The target is the Regulator of ribonuclease activity B domain-containing protein from Pseudomonadota.

Target sequence: METAALTSHEEKDAMVRAALAEQGDSGITPRHTLFYFYGEEEAHGDLCEVARRAGFLTRGQGDMTVLETTMAVDEASFAPVSAMMQTWAAAFQLDYDGWECAVVTN

Starting minibinder sequence: NNIYELKIVVVVVDPDFFIIAVLHKGKVALQLNIDGEDSLYVYTIEEFKEAIEEYREKHPEAYEILKEIKKEIL

Predicted complex (target, then binder):
Amino acid sequence: METAALTSHEEKDAMVRAALAEQGDSGITPRHTLFYFYGEEEAHGDLCEVARRAGFLTRGQGDMTVLETTMAVDEASFAPVSAMMQTWAAAFQLDYDGWECAVVTN
Amino acid sequence: NNIYELKIVVVVVDPDFFIIAVLHKGKVALQLNIDGEDSLYVYTIEEFKEAIEEYREKHPEAYEILKEIKKEIL
Repeated sequence: METAALTSHEEKDAMVRAALAEQGDSGITPRHTLFYFYGEEEAHGDLCEVARRAGFLTRGQGDMTVLETTMAVDEASFAPVSAMMQTWAAAFQLDYDGWECAVVTN
Repeated sequence: NNIYELKIVVVVVDPDFFIIAVLHKGKVALQLNIDGEDSLYVYTIEEFKEAIEEYREKHPEAYEILKEIKKEIL
């Protein structure tokens, strides 16, 4: 289903933020944010260890791991975190599928 | 335990300048964002050592950070 040819993570991140902006959400207020990783079950253990050290909550379900944290998602706050997710995916041979977050309009 | 050789270094100078390195199972995943130019490669340790030397003249600030990362993870 997923293909590497669709869009870069930078473009996907911008699409999410644009959707937030359409609802009046600049992303600057910290909110519940989730990150999705898929791959071989044994690789998820290393991801979870690193993520917990970095302050994320981790949940597993089959071939999926979800990382959760509270953070601002405006471009400046998000860019290093997005890069970190991609680096972790490369390091552990997992597929980083993207992110989502709560909407905050205040 | 060598197969669990896992080290991570994250250096964020600002949103357009950050470096992330993960040592895992003898490979180094290296993310560089320098002046908005982004790259991510997985190197052998020898490739990593060679790759960082290319920054000595090209980007001295990044080179100094990469040298410290090398010391920390290797």

All structures and outcomes described here are computed predictions, and none has been measured.

The first round tests H24F, which ranks worse than the starting design, the initial baseline. On the binder's second strand, H24 touches target D46 and F92 and hydrogen-bonds to D46 and the A91 backbone. Phenylalanine cannot form these bonds, which may be why the variant has no reliably predicted binding mode.

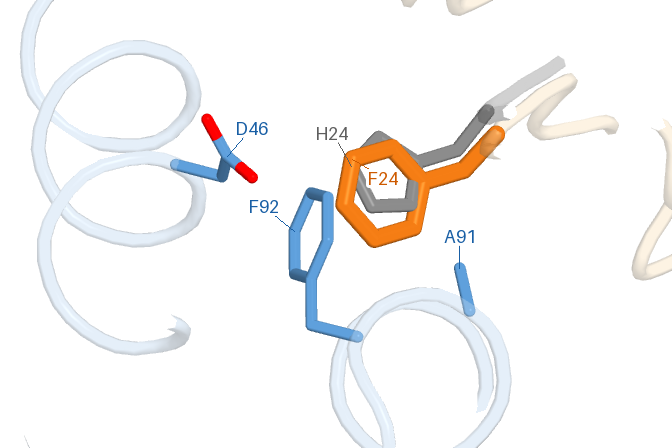
H24F beside target D46, A91 and F92, with the old side chain in gray, the new one in orange and target residues in blue. These views use one predicted model apiece and draw its polar contacts as dashes; the text follows the consensus of the predictions, so the two can differ.

A29L, on the third strand, is expected to hurt binding. The alanine lies against target A91, and with leucine the binder cannot be placed with confidence. This spot probably lacks room for a larger side chain.

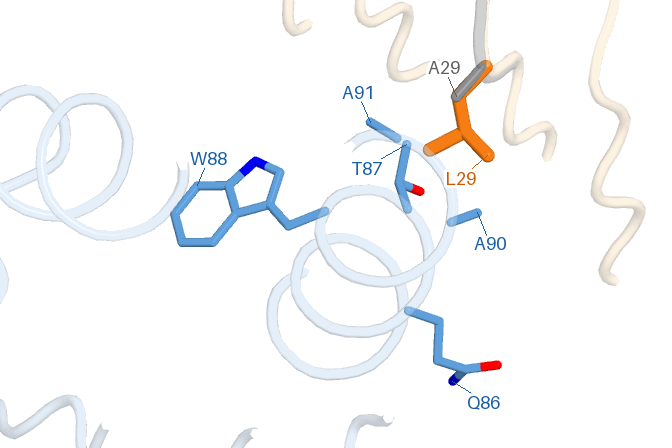
A29L overlaid on the baseline pose, near target T87, A90 and A91.

With L40S, predicted affinity is lower. Leucine on the fourth strand covers target Q86, T87 and A90, whereas the serine variant's docking is uncertain. A small polar group seems a poor substitute for that nonpolar surface.

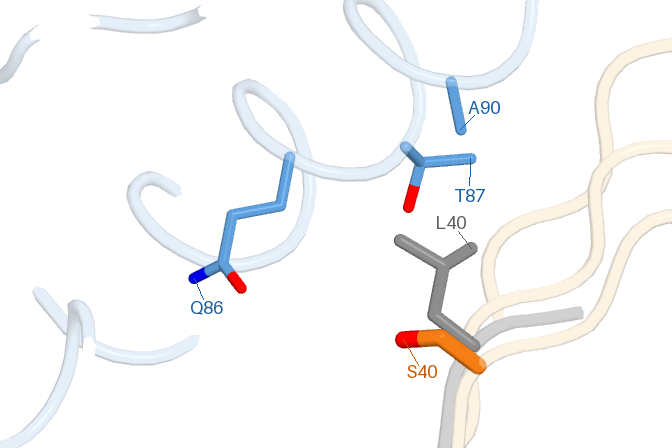
L40S overlaid on the baseline pose, with target Q86, T87 and A90.

I8Q ranks far better and becomes the baseline. From the first strand, isoleucine contacts only target W88. Glutamine keeps that contact, reaches target V50 and adds a hydrogen bond to W88. The likely advantage is a flexible side chain that lies along nonpolar surface while its amide satisfies a polar group there.

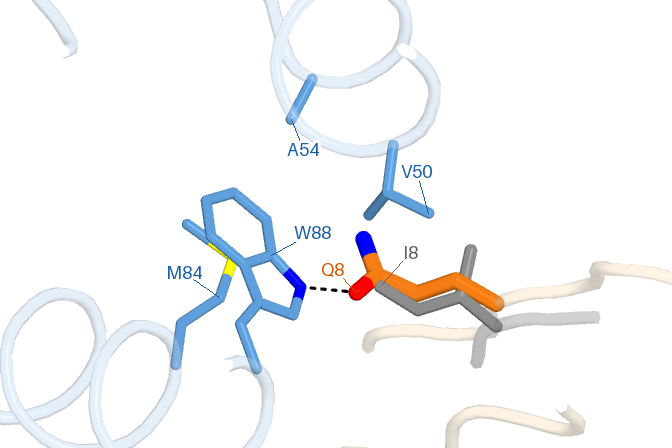
I8Q among target V50, A54, M84 and W88.

The next round combines Q31H+S39R+L40I and ranks far worse. Binder H31 retains contact with target A83 and T87 and gains hydrogen bonds to both, while R39 finds no lasting partner. Binder I40 keeps target Q86 but trades T87 and A90 for target L6, and binder V42 also loses A90. The lost packing may outweigh the new bonds, although no single mutation can be blamed.

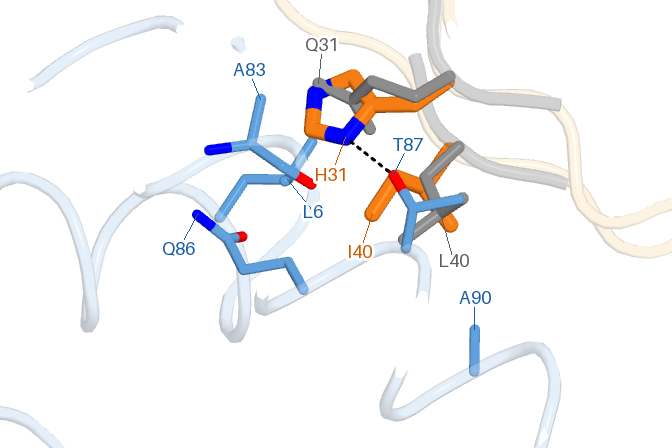
L40I and Q31H with target L6, A83, Q86, T87 and A90.

Q31F is expected to help and is carried forward. On the third strand, glutamine touches target A83 and T87, whereas phenylalanine touches only A83. The contacts alone do not explain the gain, though a nonpolar ring may be a better neighbor for the alanine methyl group.

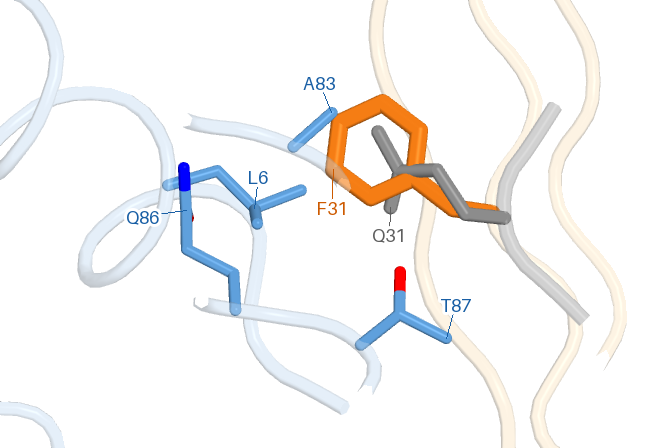
Q31F near target L6, A83, Q86 and T87.

I20Q lowers predicted affinity. Isoleucine on the second strand rests on target A83, M84 and T87. Glutamine hydrogen-bonds to T87 but gives up A83, while binder F31 picks up target Q86. This patch appears to favor hydrophobic coverage over an added hydrogen bond, so the substitution that helps at binder position 8 does not transfer.

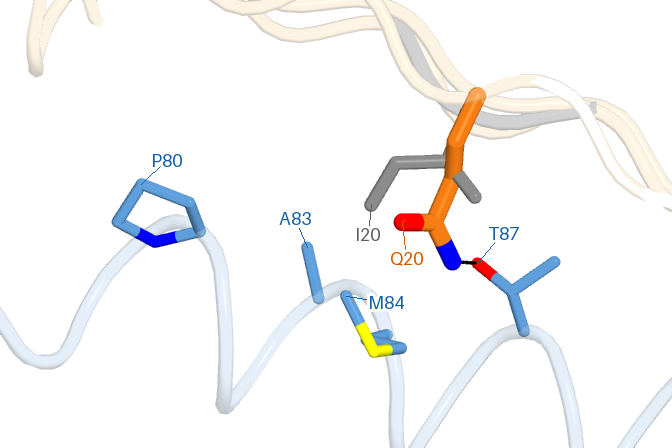
I20Q against target P80, A83, M84 and T87.

Y4D leaves the ranking essentially unchanged and is not kept. Neither residue at this binder loop position makes sustained contact with the target, consistent with its tolerance of very different chemistry.

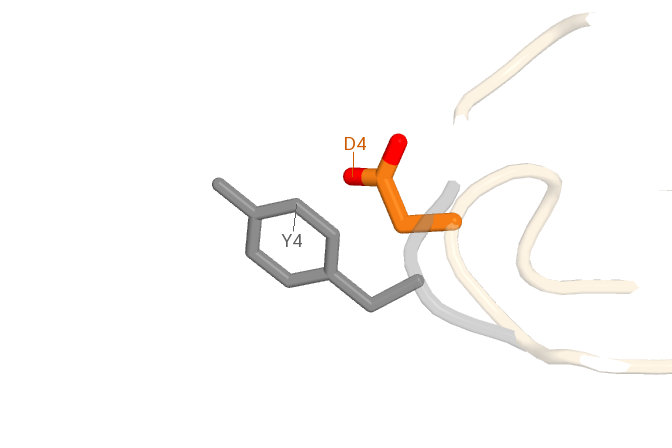
Y4D, with no target residue near enough to show.

For K58L, predicted affinity is about the same, and the baseline stands. The position lies in the binder's first helix, where neither lysine nor leucine engages the target.

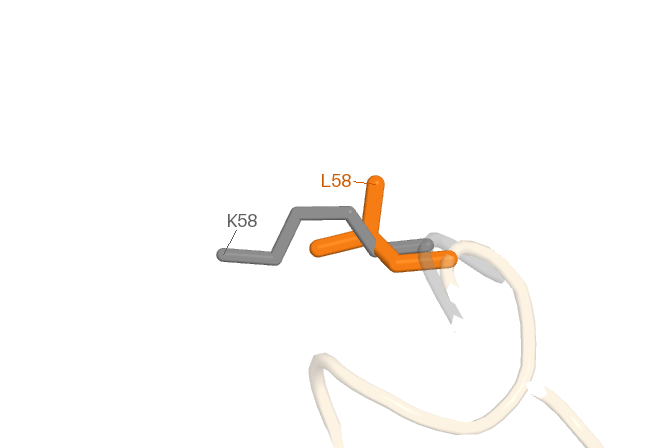
K58L, with no target residue within drawing range.

N33R+Y43I+P60E ranks better, and all three mutations enter the baseline. Binder R33, on the third strand, just grazes target A79, where asparagine had no stable contact. Binder positions 43, on the fourth strand, and 60, in the second helix, stay off the interface. So faint a contact does little to explain the gain, which can be credited only to the set.

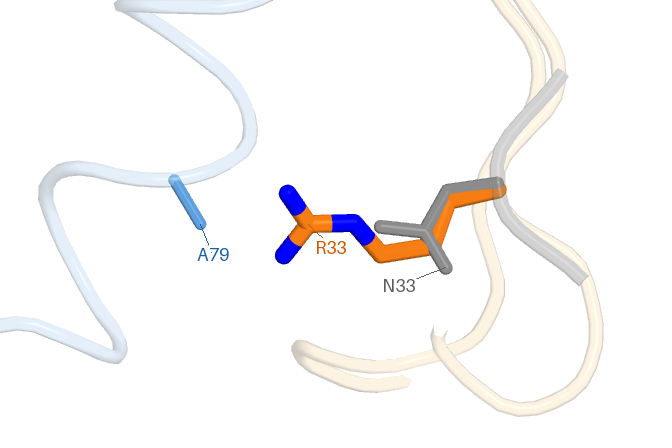
N33R beside target A79.

Predicted affinity is far lower with V10A+P15E+L40D. On the binder's first strand, A10 loses valine's marginal contact with target M84, while loop residue E15 still touches target A76. Binder D40 abandons the leucine's contacts with target Q86 and A90. A charge at this packing site is a plausible cause, in line with L40S, but the round does not isolate it.

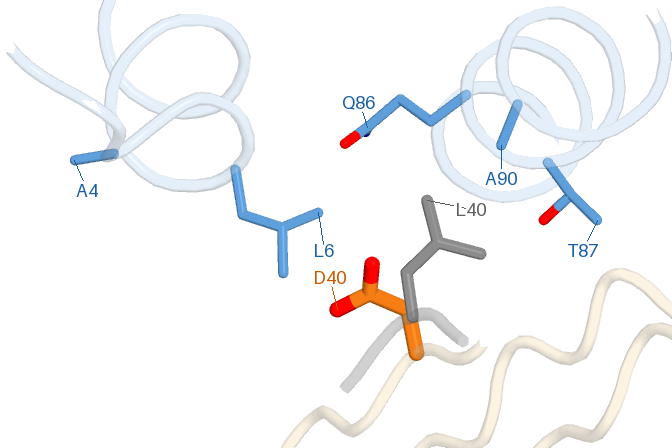
L40D with target A4, L6, Q86, T87 and A90.

The reversion Q8I ranks worse. Isoleucine still touches target V50 but loses both the packing and the hydrogen bond with W88, and binder L40 loses target Q86. New contacts from binder L6 to target V50 and binder F31 to target T87 apparently do not compensate. Glutamine is thus preferred here in two different backgrounds.

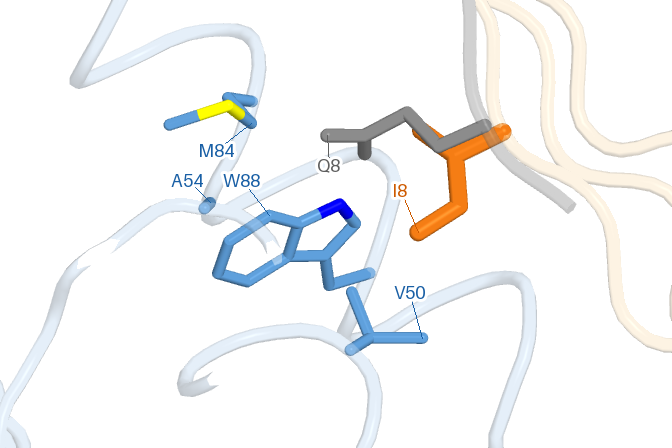
Q8I among target V50, A54, M84 and W88.

I43L is expected to make little difference and is not adopted. Neither isomer holds a contact with the target. Binder F31 gains one with target L6, without evident benefit.

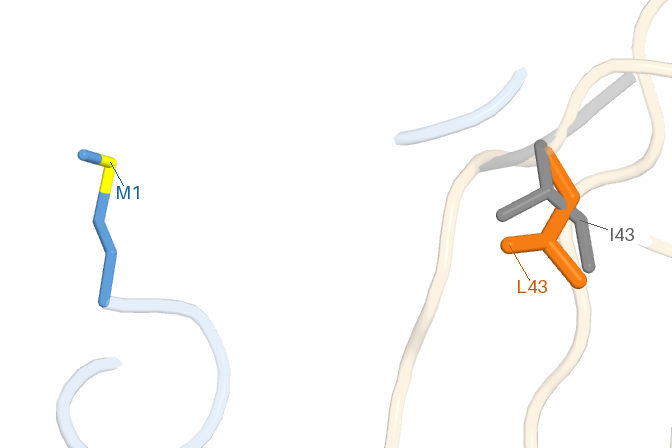
I43L near target M1.

F18L is expected to hurt. The ring on the binder's second strand spans target A79, P80 and A83, whereas leucine reaches only P80, and binder V12 loses its own contact with that proline. Binder F31 gains target T87 and binder R33 hydrogen-bonds to the A79 backbone, but the broad aromatic surface seems to matter more.

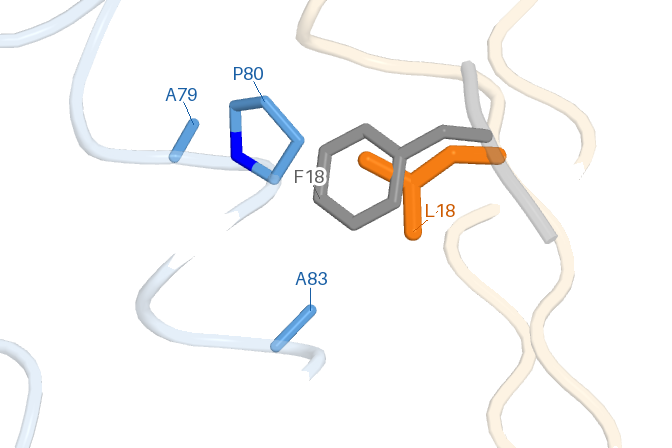
F18L facing target A79, P80 and A83.

I20M+R33Q+L40V ranks far worse. Binder M20 preserves the contacts with target A83, M84 and T87, while Q33 no longer brushes target A79. Binder V40 leaves target Q86 and A90 for target L6, and target V50 now meets binder L6 instead of Q8. The shift at position 40 resembles that in the round containing L40I, suggesting that beta-branched residues fit poorly, though neither is tested alone.

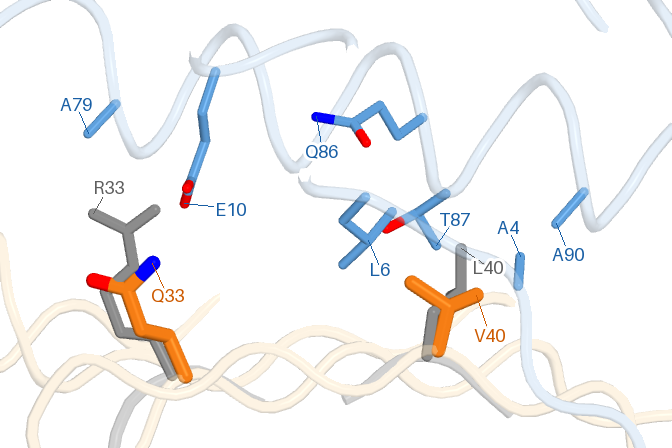
L40V and R33Q with target L6, A79, Q86, T87 and A90.

D14S ranks about level with the baseline, which is retained. Neither side chain at this first-strand position engages the target. Elsewhere, binder V42 and E47 gain hydrogen bonds to the backbones of target E2 and M1, respectively, perhaps worth little because chain ends tend to be mobile.

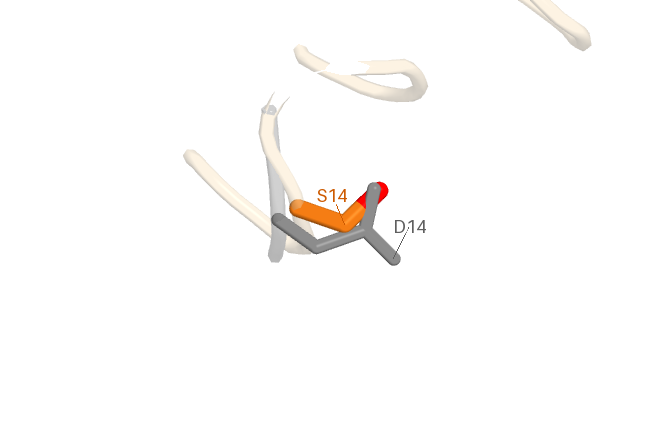
D14S, with no target residue close enough to appear.

With L6H in the binder, predicted affinity hardly moves, and leucine stays. This loop residue contacts target D46, E49 and F92, and its backbone hydrogen-bonds to target R53. Histidine keeps the packing but bonds to D46 and E49 instead, while binder H24 loses its bond to the target A91 backbone. These gains and losses may cancel.

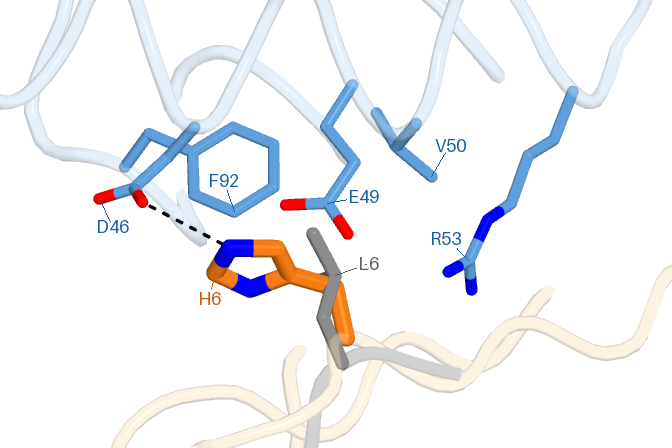
Binder L6H near target D46, E49, V50, R53 and F92.

V22L ranks about the same and is not carried forward. Valine on the second strand touches target A91 and F92, and leucine only F92. The position appears to tolerate a somewhat larger aliphatic group.

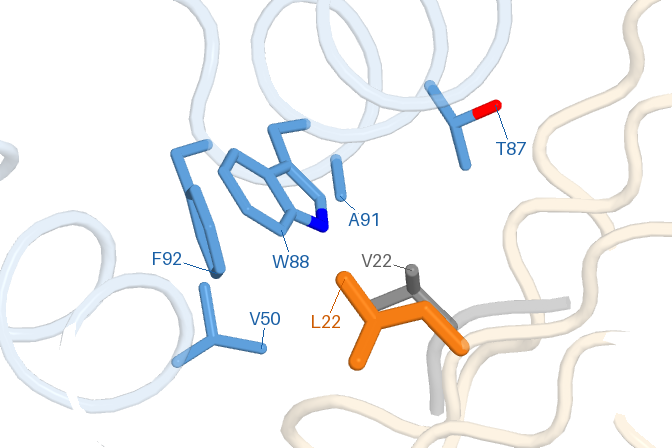
V22L surrounded by target V50, T87, W88, A91 and F92.

The best design overall carries I8Q+Q31F+N33R+Y43I+P60E. It ranks far better than the start, and its interface is predicted with confidence.

Final sequence: NNIYELKQVVVVVDPDFFIIAVLHKGKVALFLRIDGEDSLYVITIEEFKEAIEEYREKHEEAYEILKEIKKEIL

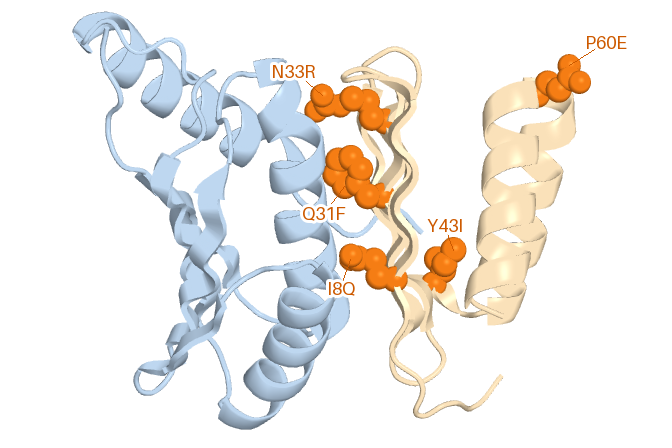
The final complex, with the target in pale blue, the binder in pale orange and side chains that differ from the start as orange spheres.

Against this target, the predictions favor a largely nonpolar sheet laid along the helical surface from A76 to F92, with polar groups at specific sites. Those sites are binder position 8, where glutamine hydrogen-bonds to target W88, and position 24, where histidine bridges target D46 and the A91 backbone. For packing, they favor phenylalanine at binder positions 18 and 31, a hydrophobic residue such as isoleucine at 20, a small residue at 29 and leucine at 40. The binder's R33, I43 and E60 are supported as a group, while positions 4, 6, 14, 22, 43 and 58 tolerate the single substitutions tried.

The predictions disfavor removing the hydrogen-bonding groups at binder positions 8 or 24, shrinking 18, making 20 polar or enlarging 29. Every variant that replaces binder L40 also ranks worse, although only serine is tested alone. An added hydrogen bond is not enough by itself to raise predicted affinity, and it appears most useful when the surrounding packing is preserved.